Student: The target is a head decoration protein, with this sequence: MGMYGIETRTYEAKNFFAGDFQTLTETGTAGGELVEHTPVTENSEGKIVAVTAETVANVVGITAAAAAADEPVVYYMTGEFFQEALNMPDGVTAEDIKGPLRKMSIFLRTLN

The starting minibinder has 63 residues: MSEEEMLEMMLERVVENIRKMYDYLLEHDKDSPASKATRREYKEGLNVNRMLRSMLKAVRAAQ

Predicted starting complex, target first:
């Protein structure tokens, strides 16, 4: 009988990042229905909407909670997040948004 | 140089410094004196980032 397979779980950085990396939030007005952990931008009315493939370069944060249209929405303007936890809009990949997010001091990590 | 351009340059510099501090903190023992000092400066940098983004938004809205 063989041994169990090698544990492939990578180092978890919970203690290093969860307690030591401050996030800052901002509150805006939702320009439509938003779900939690969605990358967002400001539209021409100054409201917060999900990014699209065309607006990914203008990302301003990531939603901290869901919001209905015209209601307050809280979003992280800084922080470190696992990219697997993001609710990516259609046509937007982590590779597309990683650079724009870094320019906002939002850093993506992968679990693997 | 316009006010917008000046704020953009300041923001770019602050963001670069935050990124350097993030990279440092990722690679080093969290308990060292250098890491603790860097983490304090990182937190201060985040507040400056927020302030500059707010100022830039106001300048753009005024145009």
């Amino acid at each position: 009988m063989g041994m169990y397979g090698i544990e492939t779980r990578t180092y978890e950085a919970k203690n290093f990042f969860a307690g030591d990396f401050q996030t800052l939030t901002e509150t805006g007005t939702a320009g439509g229905e938003l779900v939690e952990h969605t990358p967002v931008t400001e539209n021409s009315e100054g409201k917060i909407v999900a990014v699209t493939a065309e607006t990914v370069a203008n990302v301003v944060g990531i939603t901290a909670a869901a919001a209905a249209a015209d209601e307050p929405v809280v979003y992280y303007m800084t922080g470190e997040f696992f990219q697997e936890a993001l609710n990516m809009p259609d046509g937007v990949t982590a590779e597309d948004i990683k650079g724009p997010l870094r320019k906002m001091s939002i850093f993506l990590r992968t679990l693997n | 140089m316009s006010e917008e351009e000046m704020l953009e340059m300041m923001l770019e510099r602050v963001v670069e410094n935050i990124r350097k501090m993030y990279d440092y903190l990722l690679e080093h023992d969290k308990d060292s004196p250098a890491s603790k000092a860097t983490r304090r400066e990182y937190k201060e940098g985040l507040n400056v980032n927020r302030m500059l983004r707010s100022m830039l938004k106001a300048v753009r809205a005024a145009q």

Where does it sit on the target?

Tutor: Two binder helices lie across a site that includes hydrophobic target residues, such as Phe21, Leu24, Met77 and Phe107, and charged ones, such as Asp20, Glu80 and Arg102. All structures and binding outcomes here are computed predictions, not measurements.

Student: Each step is compared with the parent sequence, the best design so far. Binder Leu46, in helix 2, rests against target Leu24 and Thr78. Would Leu46Trp strengthen binding?

Tutor: No, it is predicted to weaken binding instead. No reliable pose emerges, but the bulky indole may not fit leucine's space.

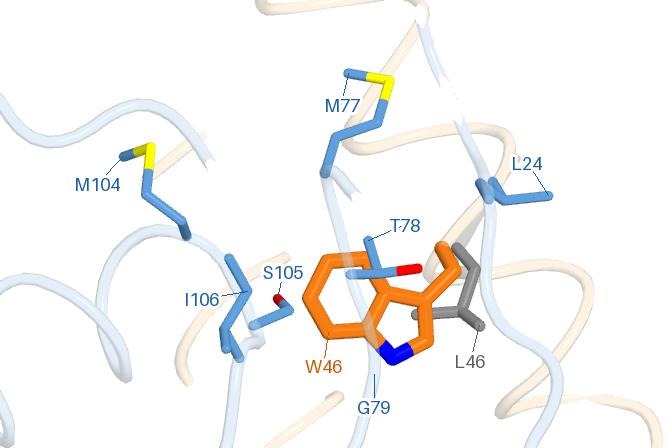
Leu46Trp laid onto the parent's pose, with the old side chain gray, the new one orange, and target residues including Leu24 and Thr78 blue. Here and below, any dashes link polar atoms that lie close in one sampled model; only those that persist from model to model count as bonds in the text.

Student: Binder Arg50, in helix 2, lies against target Leu24 and Met77. Would Arg50Leu beat the parent sequence?

Tutor: Probably not; it falls short in the prediction. Leucine seems suited to those hydrophobic neighbours, and without a dependable pose the loss is unexplained.

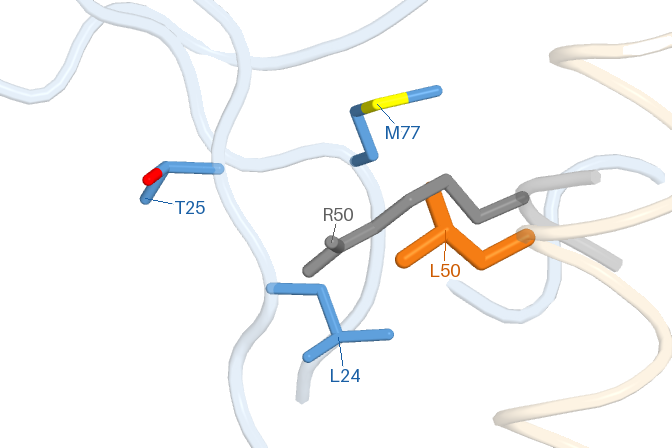
Arg50Leu beside target Leu24, Thr25 and Met77.

Student: Further along that helix, Lys57 forms a salt bridge with target Glu42. What is the effect of Arg50Tyr with Lys57Arg?

Tutor: About null for predicted affinity, so the parent stays. The pose is uncertain, and the substitutions could be individually neutral or cancel out.

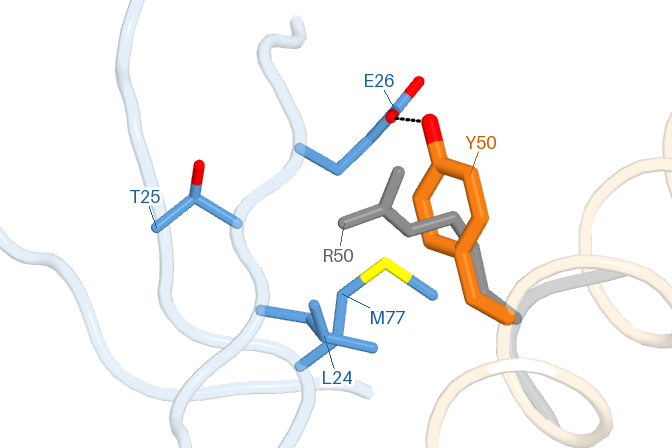
Arg50Tyr near target Leu24, Glu26 and Met77.

Student: Binder Lys43, in helix 2, only grazes target Asp20. What follows from Lys43Asn?

Tutor: Greatly enhanced predicted binding, so it is carried forward. Asn43 settles against target Gln22, while binder Arg19 loses contact with target Phe107. Shedding lysine's length or charge may help, though the contacts hardly explain so large a gain.

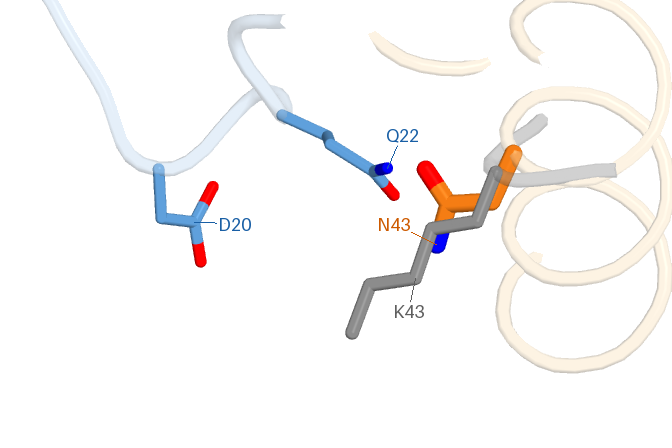
Lys43Asn with target Asp20 and Gln22.

Student: In helix 1, binder Ile18 touches target Ser105 and Phe107. Would Ile18Met mature affinity?

Tutor: No, it sharply erodes predicted affinity. There is no trustworthy pose, but flexible methionine may fill this spot less snugly than branched isoleucine.

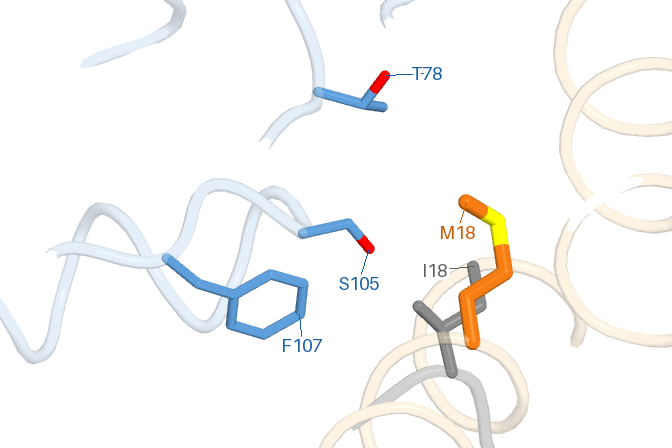
Ile18Met near target Thr78, Ser105 and Phe107.

Student: One turn along, Tyr22 contacts target Phe21, Phe107 and Glu80, hydrogen bonding to the last. How does Tyr22Asn alter recognition?

Tutor: Modelled recognition becomes much worse, with no settled pose. Asparagine is probably too short to replace the ring's packing or reach the glutamate.

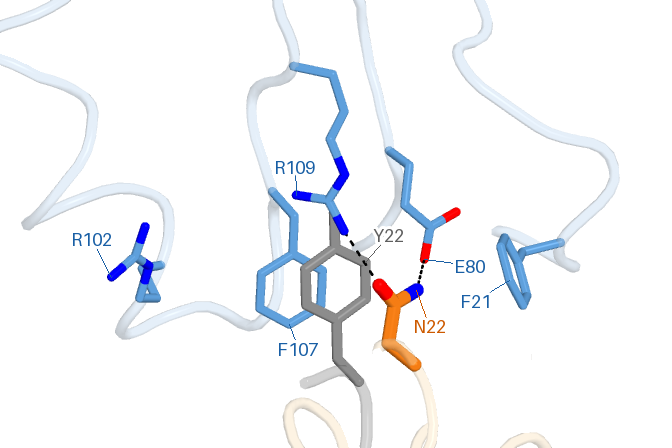
Tyr22Asn among target Phe21, Glu80 and Phe107.

Student: Binder Arg19, in helix 1, presses against target Arg102, another positive charge. Would Arg19Trp together with Tyr22Trp bind more strongly?

Tutor: No, binding is expected to be far weaker. The pose shifts: Trp19 meets target Phe21 and Phe107, while Trp22 meets target Asp20 and Phe21 and lacks the Glu80 bond. Binder Val15 and Ile18 also change partners. The large rings may displace helix 1, though neither can be blamed alone.

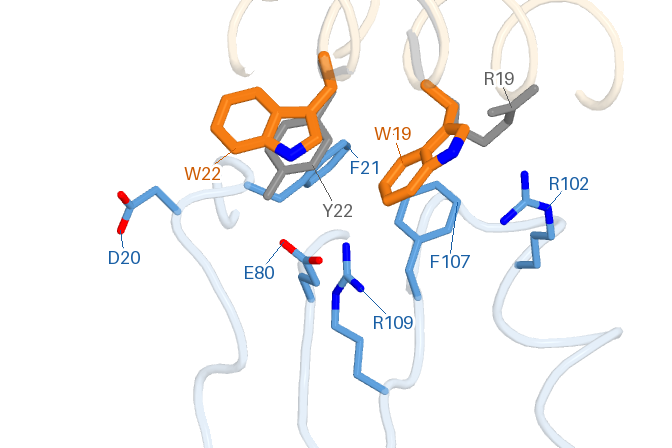
Arg19Trp and Tyr22Trp near target Phe21, Arg102 and Phe107, with the old binder laid onto the new pose.

Student: Binder Tyr42, in helix 2, leans on target Phe21. Would Tyr42Phe outdo the parent sequence?

Tutor: Probably not; it is predicted to fall far short. Phe42 touches target Phe21 and Phe107, while binder Leu46 loses target Leu24. The hydroxyl seems to matter, but the contacts do not show why.

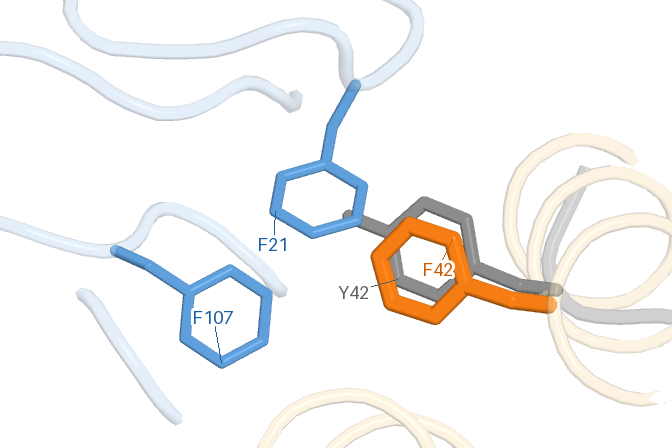
Tyr42Phe with target Phe21 and Phe107.

Student: Back at binder Ile18, against target Ser105 and Phe107, is Ile18Leu positive, negative or null for affinity?

Tutor: Strongly negative, as computed. Leu18 trades both partners for target Phe21, and binder Asn43 loses target Gln22. Since methionine also fares badly, isoleucine's shape, branching close to the backbone, probably matters beyond its hydrophobicity.

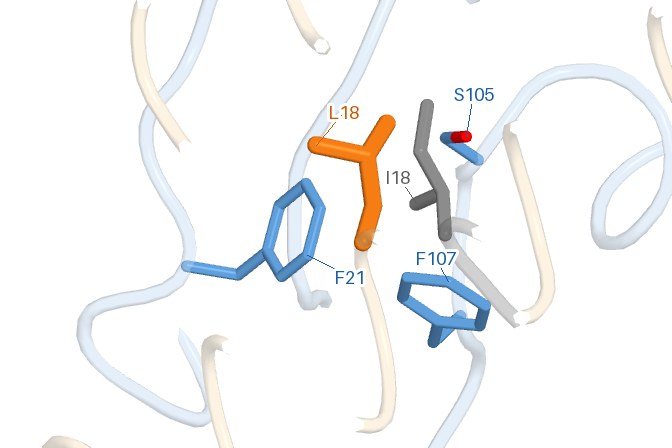
Ile18Leu with target Phe21, Ser105 and Phe107.

Student: Binder Tyr42 meets target Phe21, and binder Arg50 meets target Leu24 and Met77. How would you summarise Tyr42Val with Arg50Glu?

Tutor: Greatly reduced predicted binding, with no clear pose. Valine gives up the aromatic ring, and glutamate might be repelled by target Glu26, but their effects cannot be separated.

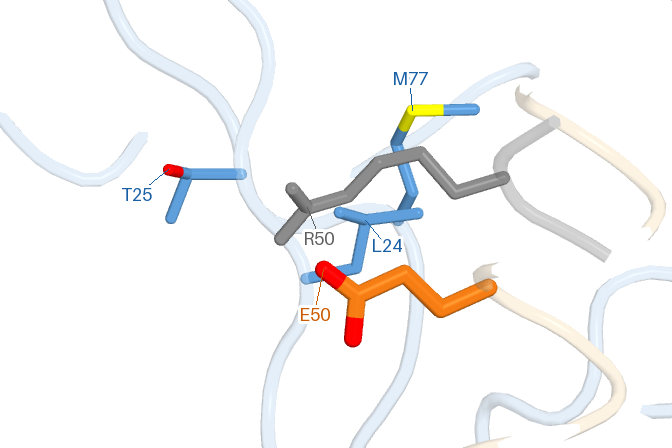
Arg50Glu beside target Leu24, Thr25 and Met77.

Student: Binder Asn49, in helix 2, hydrogen bonds to target Ser105 and the Met104 backbone. Would Asn49Val, with Arg50Lys next door, count as affinity maturation?

Tutor: No, computed affinity drops steeply and the pose is unresolved. Valine's side chain cannot make those bonds, a plausible cause, although lysine may contribute.

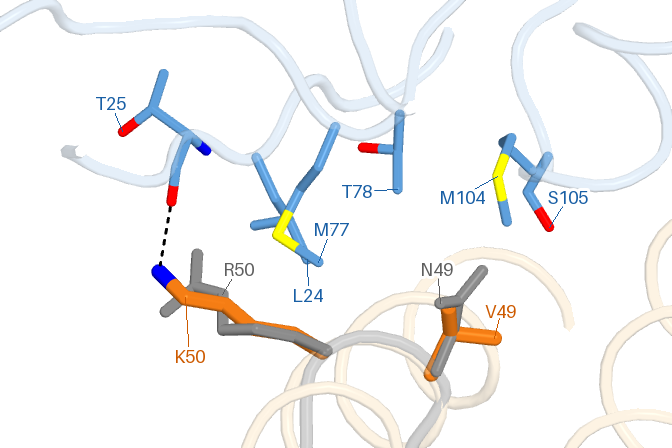
Asn49Val and Arg50Lys near target Met77, Met104 and Ser105.

Student: Binder Arg39, in helix 2, forms a salt bridge with target Asp20 and touches Phe21. What does Arg39Gln do to recognition?

Tutor: It worsens greatly in the model. Gln39 only brushes target Phe21, and binder Asn43 loses target Gln22. Neutral glutamine cannot keep the salt bridge, which is the likely cost.

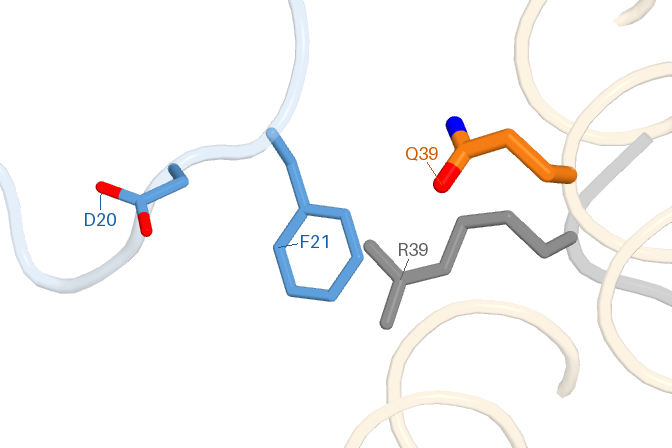
Arg39Gln with target Asp20 and Phe21.

Student: Binder Asp23, in helix 1, pairs with target Arg102. Arg53, in helix 2, hydrogen bonds to the target backbone at Val60, Met77 and Met104 and lies against both methionines. Would Asp23Ala with Arg53Ala tighten binding?

Tutor: No, predicted binding is far weaker, and no convincing pose appears. Alanines supply neither the salt bridge nor that hydrogen bond network, and either loss could be responsible.

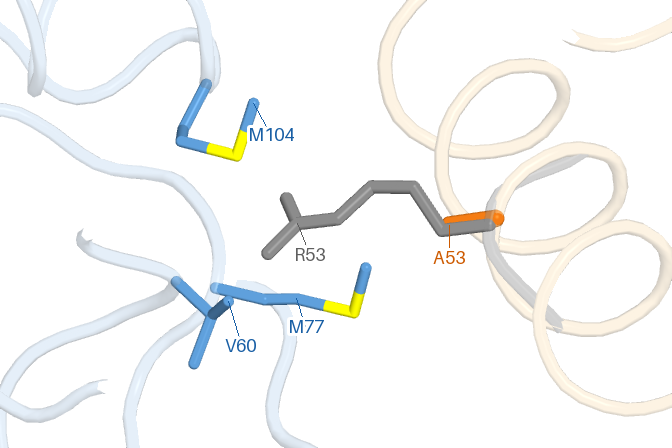
Arg53Ala laid onto the parent's pose, with target Val60, Met77 and Met104.

Student: Binder Arg50 rests on target Leu24 and Met77, while Ser54, a turn along, has no stable partner. Would Arg50Val with Ser54Arg beat the parent sequence?

Tutor: Most likely, yes; predicted binding improves, and both are carried forward. Val50 keeps those hydrophobic contacts and Arg54 forms a salt bridge with target Glu26, although binder Leu46 loses target Leu24. Compact packing beside a new charge pair may explain the gain, but neither substitution is tested alone.

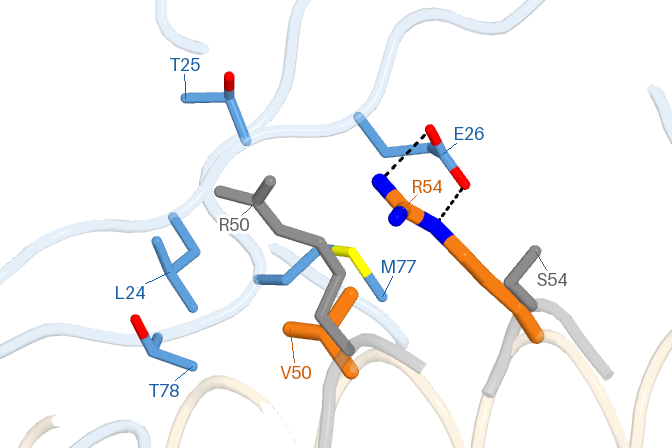
Arg50Val and Ser54Arg with target Leu24, Glu26 and Met77.

Student: Binder Arg19 still sits against target Arg102. Which way, if any, does Arg19Gly move affinity?

Tutor: The predicted effect is positive, and it joins the parent sequence. The Gly19 backbone hydrogen bonds to target Arg102. Glycine usually costs helix stability, but relieving the repulsion and letting that arginine approach probably outweigh this.

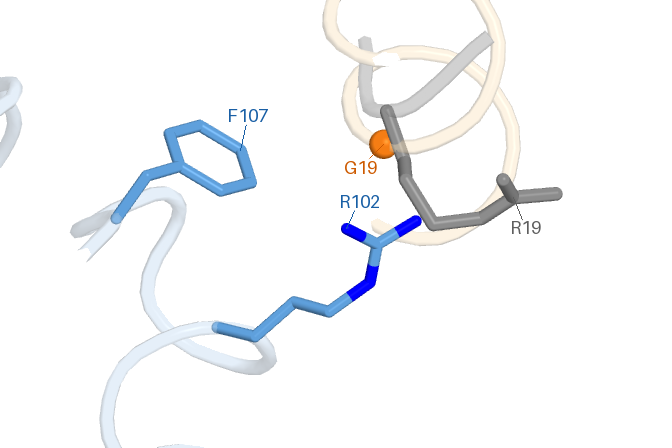
Arg19Gly with target Arg102 and Phe107.

Student: Binder Tyr22 hydrogen bonds to target Glu80, and binder Leu46 now touches target Gln22 and Thr78. What is the consequence of Tyr22Phe with Leu46Gln?

Tutor: Reduced binding, by prediction. Phe22 keeps the ring's packing and, like binder Leu26, gains target Arg109, but the Glu80 bond is gone. Gln46 touches target Thr78 and bonds to the Ser105 backbone. Meanwhile binder Asn49 loses its Ser105 bond, and binder Lys57 its packing against target Glu42. The losses seem to outweigh the gains, with neither substitution isolated.

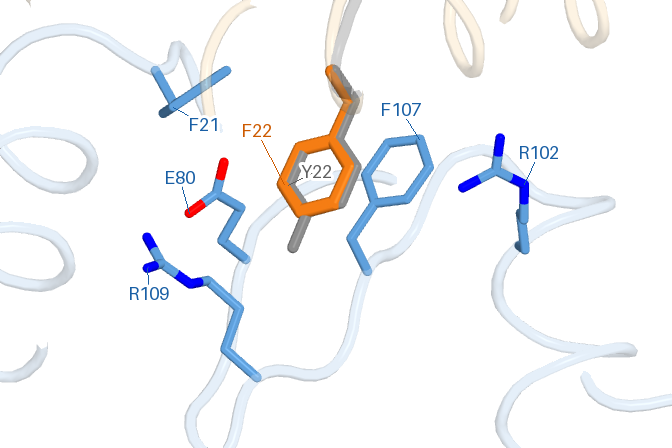
Tyr22Phe near target Glu80, Phe107 and Arg109, with the old binder laid onto the new pose.

Student: Binder Leu26, in helix 1, skims target Glu80 and Arg109, and binder Arg39 engages target Asp20 and Phe21. How does Leu26Ala with Arg39Lys affect recognition?

Tutor: Modelled recognition is about unchanged, so neither is kept. Ala26 makes no lasting contact, while Lys39 preserves both the salt bridge and the packing. This suggests that either positive residue serves, and that the leucine adds little.

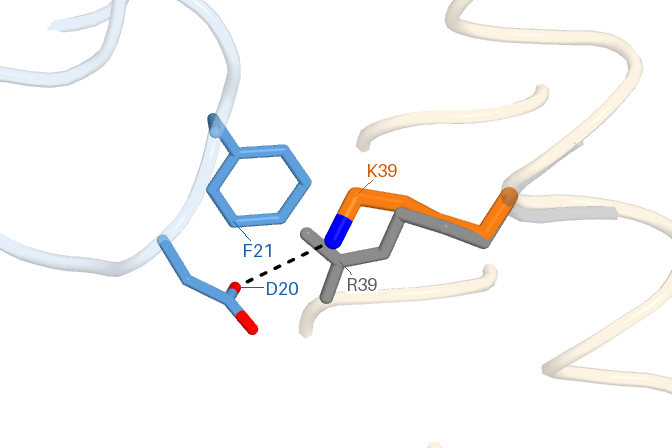
Arg39Lys with target Asp20 and Phe21.

Student: Binder Asn43 now touches target Gln22 only lightly. Would Asn43Asp mature affinity?

Tutor: No, predicted affinity stays about flat, and Asn43 remains. Aspartate makes the same faint contact, so the earlier gain here may owe more to removing lysine than to anything specific to asparagine.

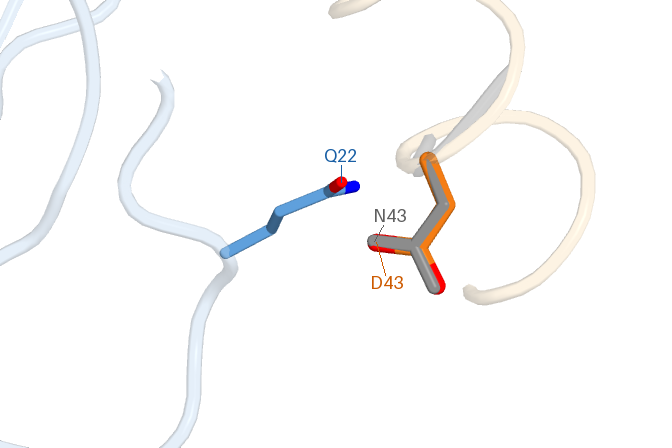
Asn43Asp beside target Gln22.

Student: Which design is best overall?

Tutor: The one carrying Arg19Gly, Lys43Asn, Arg50Val and Ser54Arg. It is predicted to bind far better than the start, with a confidently modelled interface: MSEEEMLEMMLERVVENIGKMYDYLLEHDKDSPASKATRREYNEGLNVNVMLRRMLKAVRAAQ

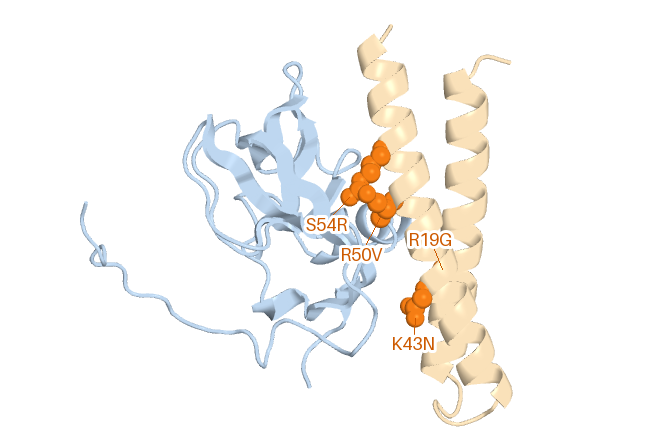
The final complex, with the target pale blue, the binder pale orange, and side chains that differ from the start as orange spheres.

Student: What does this target want from a binder?

Tutor: The predictions favor closely fitted packing around target Phe21 and Phe107, from isoleucine at binder position 18 and tyrosines at 22 and 42, with Tyr22 also bonding to target Glu80. Along helix 2 they favor leucine at 46, valine at 50 together with arginine at 54, and the hydrogen bonds of Asn49 and Arg53, though those two are only changed alongside other residues.

They also favor complementary charges: a positive residue at binder 39 for target Asp20, Asp23 for target Arg102, Arg54 for target Glu26, and Lys57 for target Glu42. Binder position 43 does best with a short polar side chain, and 19 with glycine.

The predictions argue against arginine at 19, lysine at 43, tryptophan at 46 or at 19 and 22 together, and losing the ring at 22 or the charge at 39. Even conservative substitutions need care, since Ile18Leu and Tyr42Phe each carry a large predicted cost.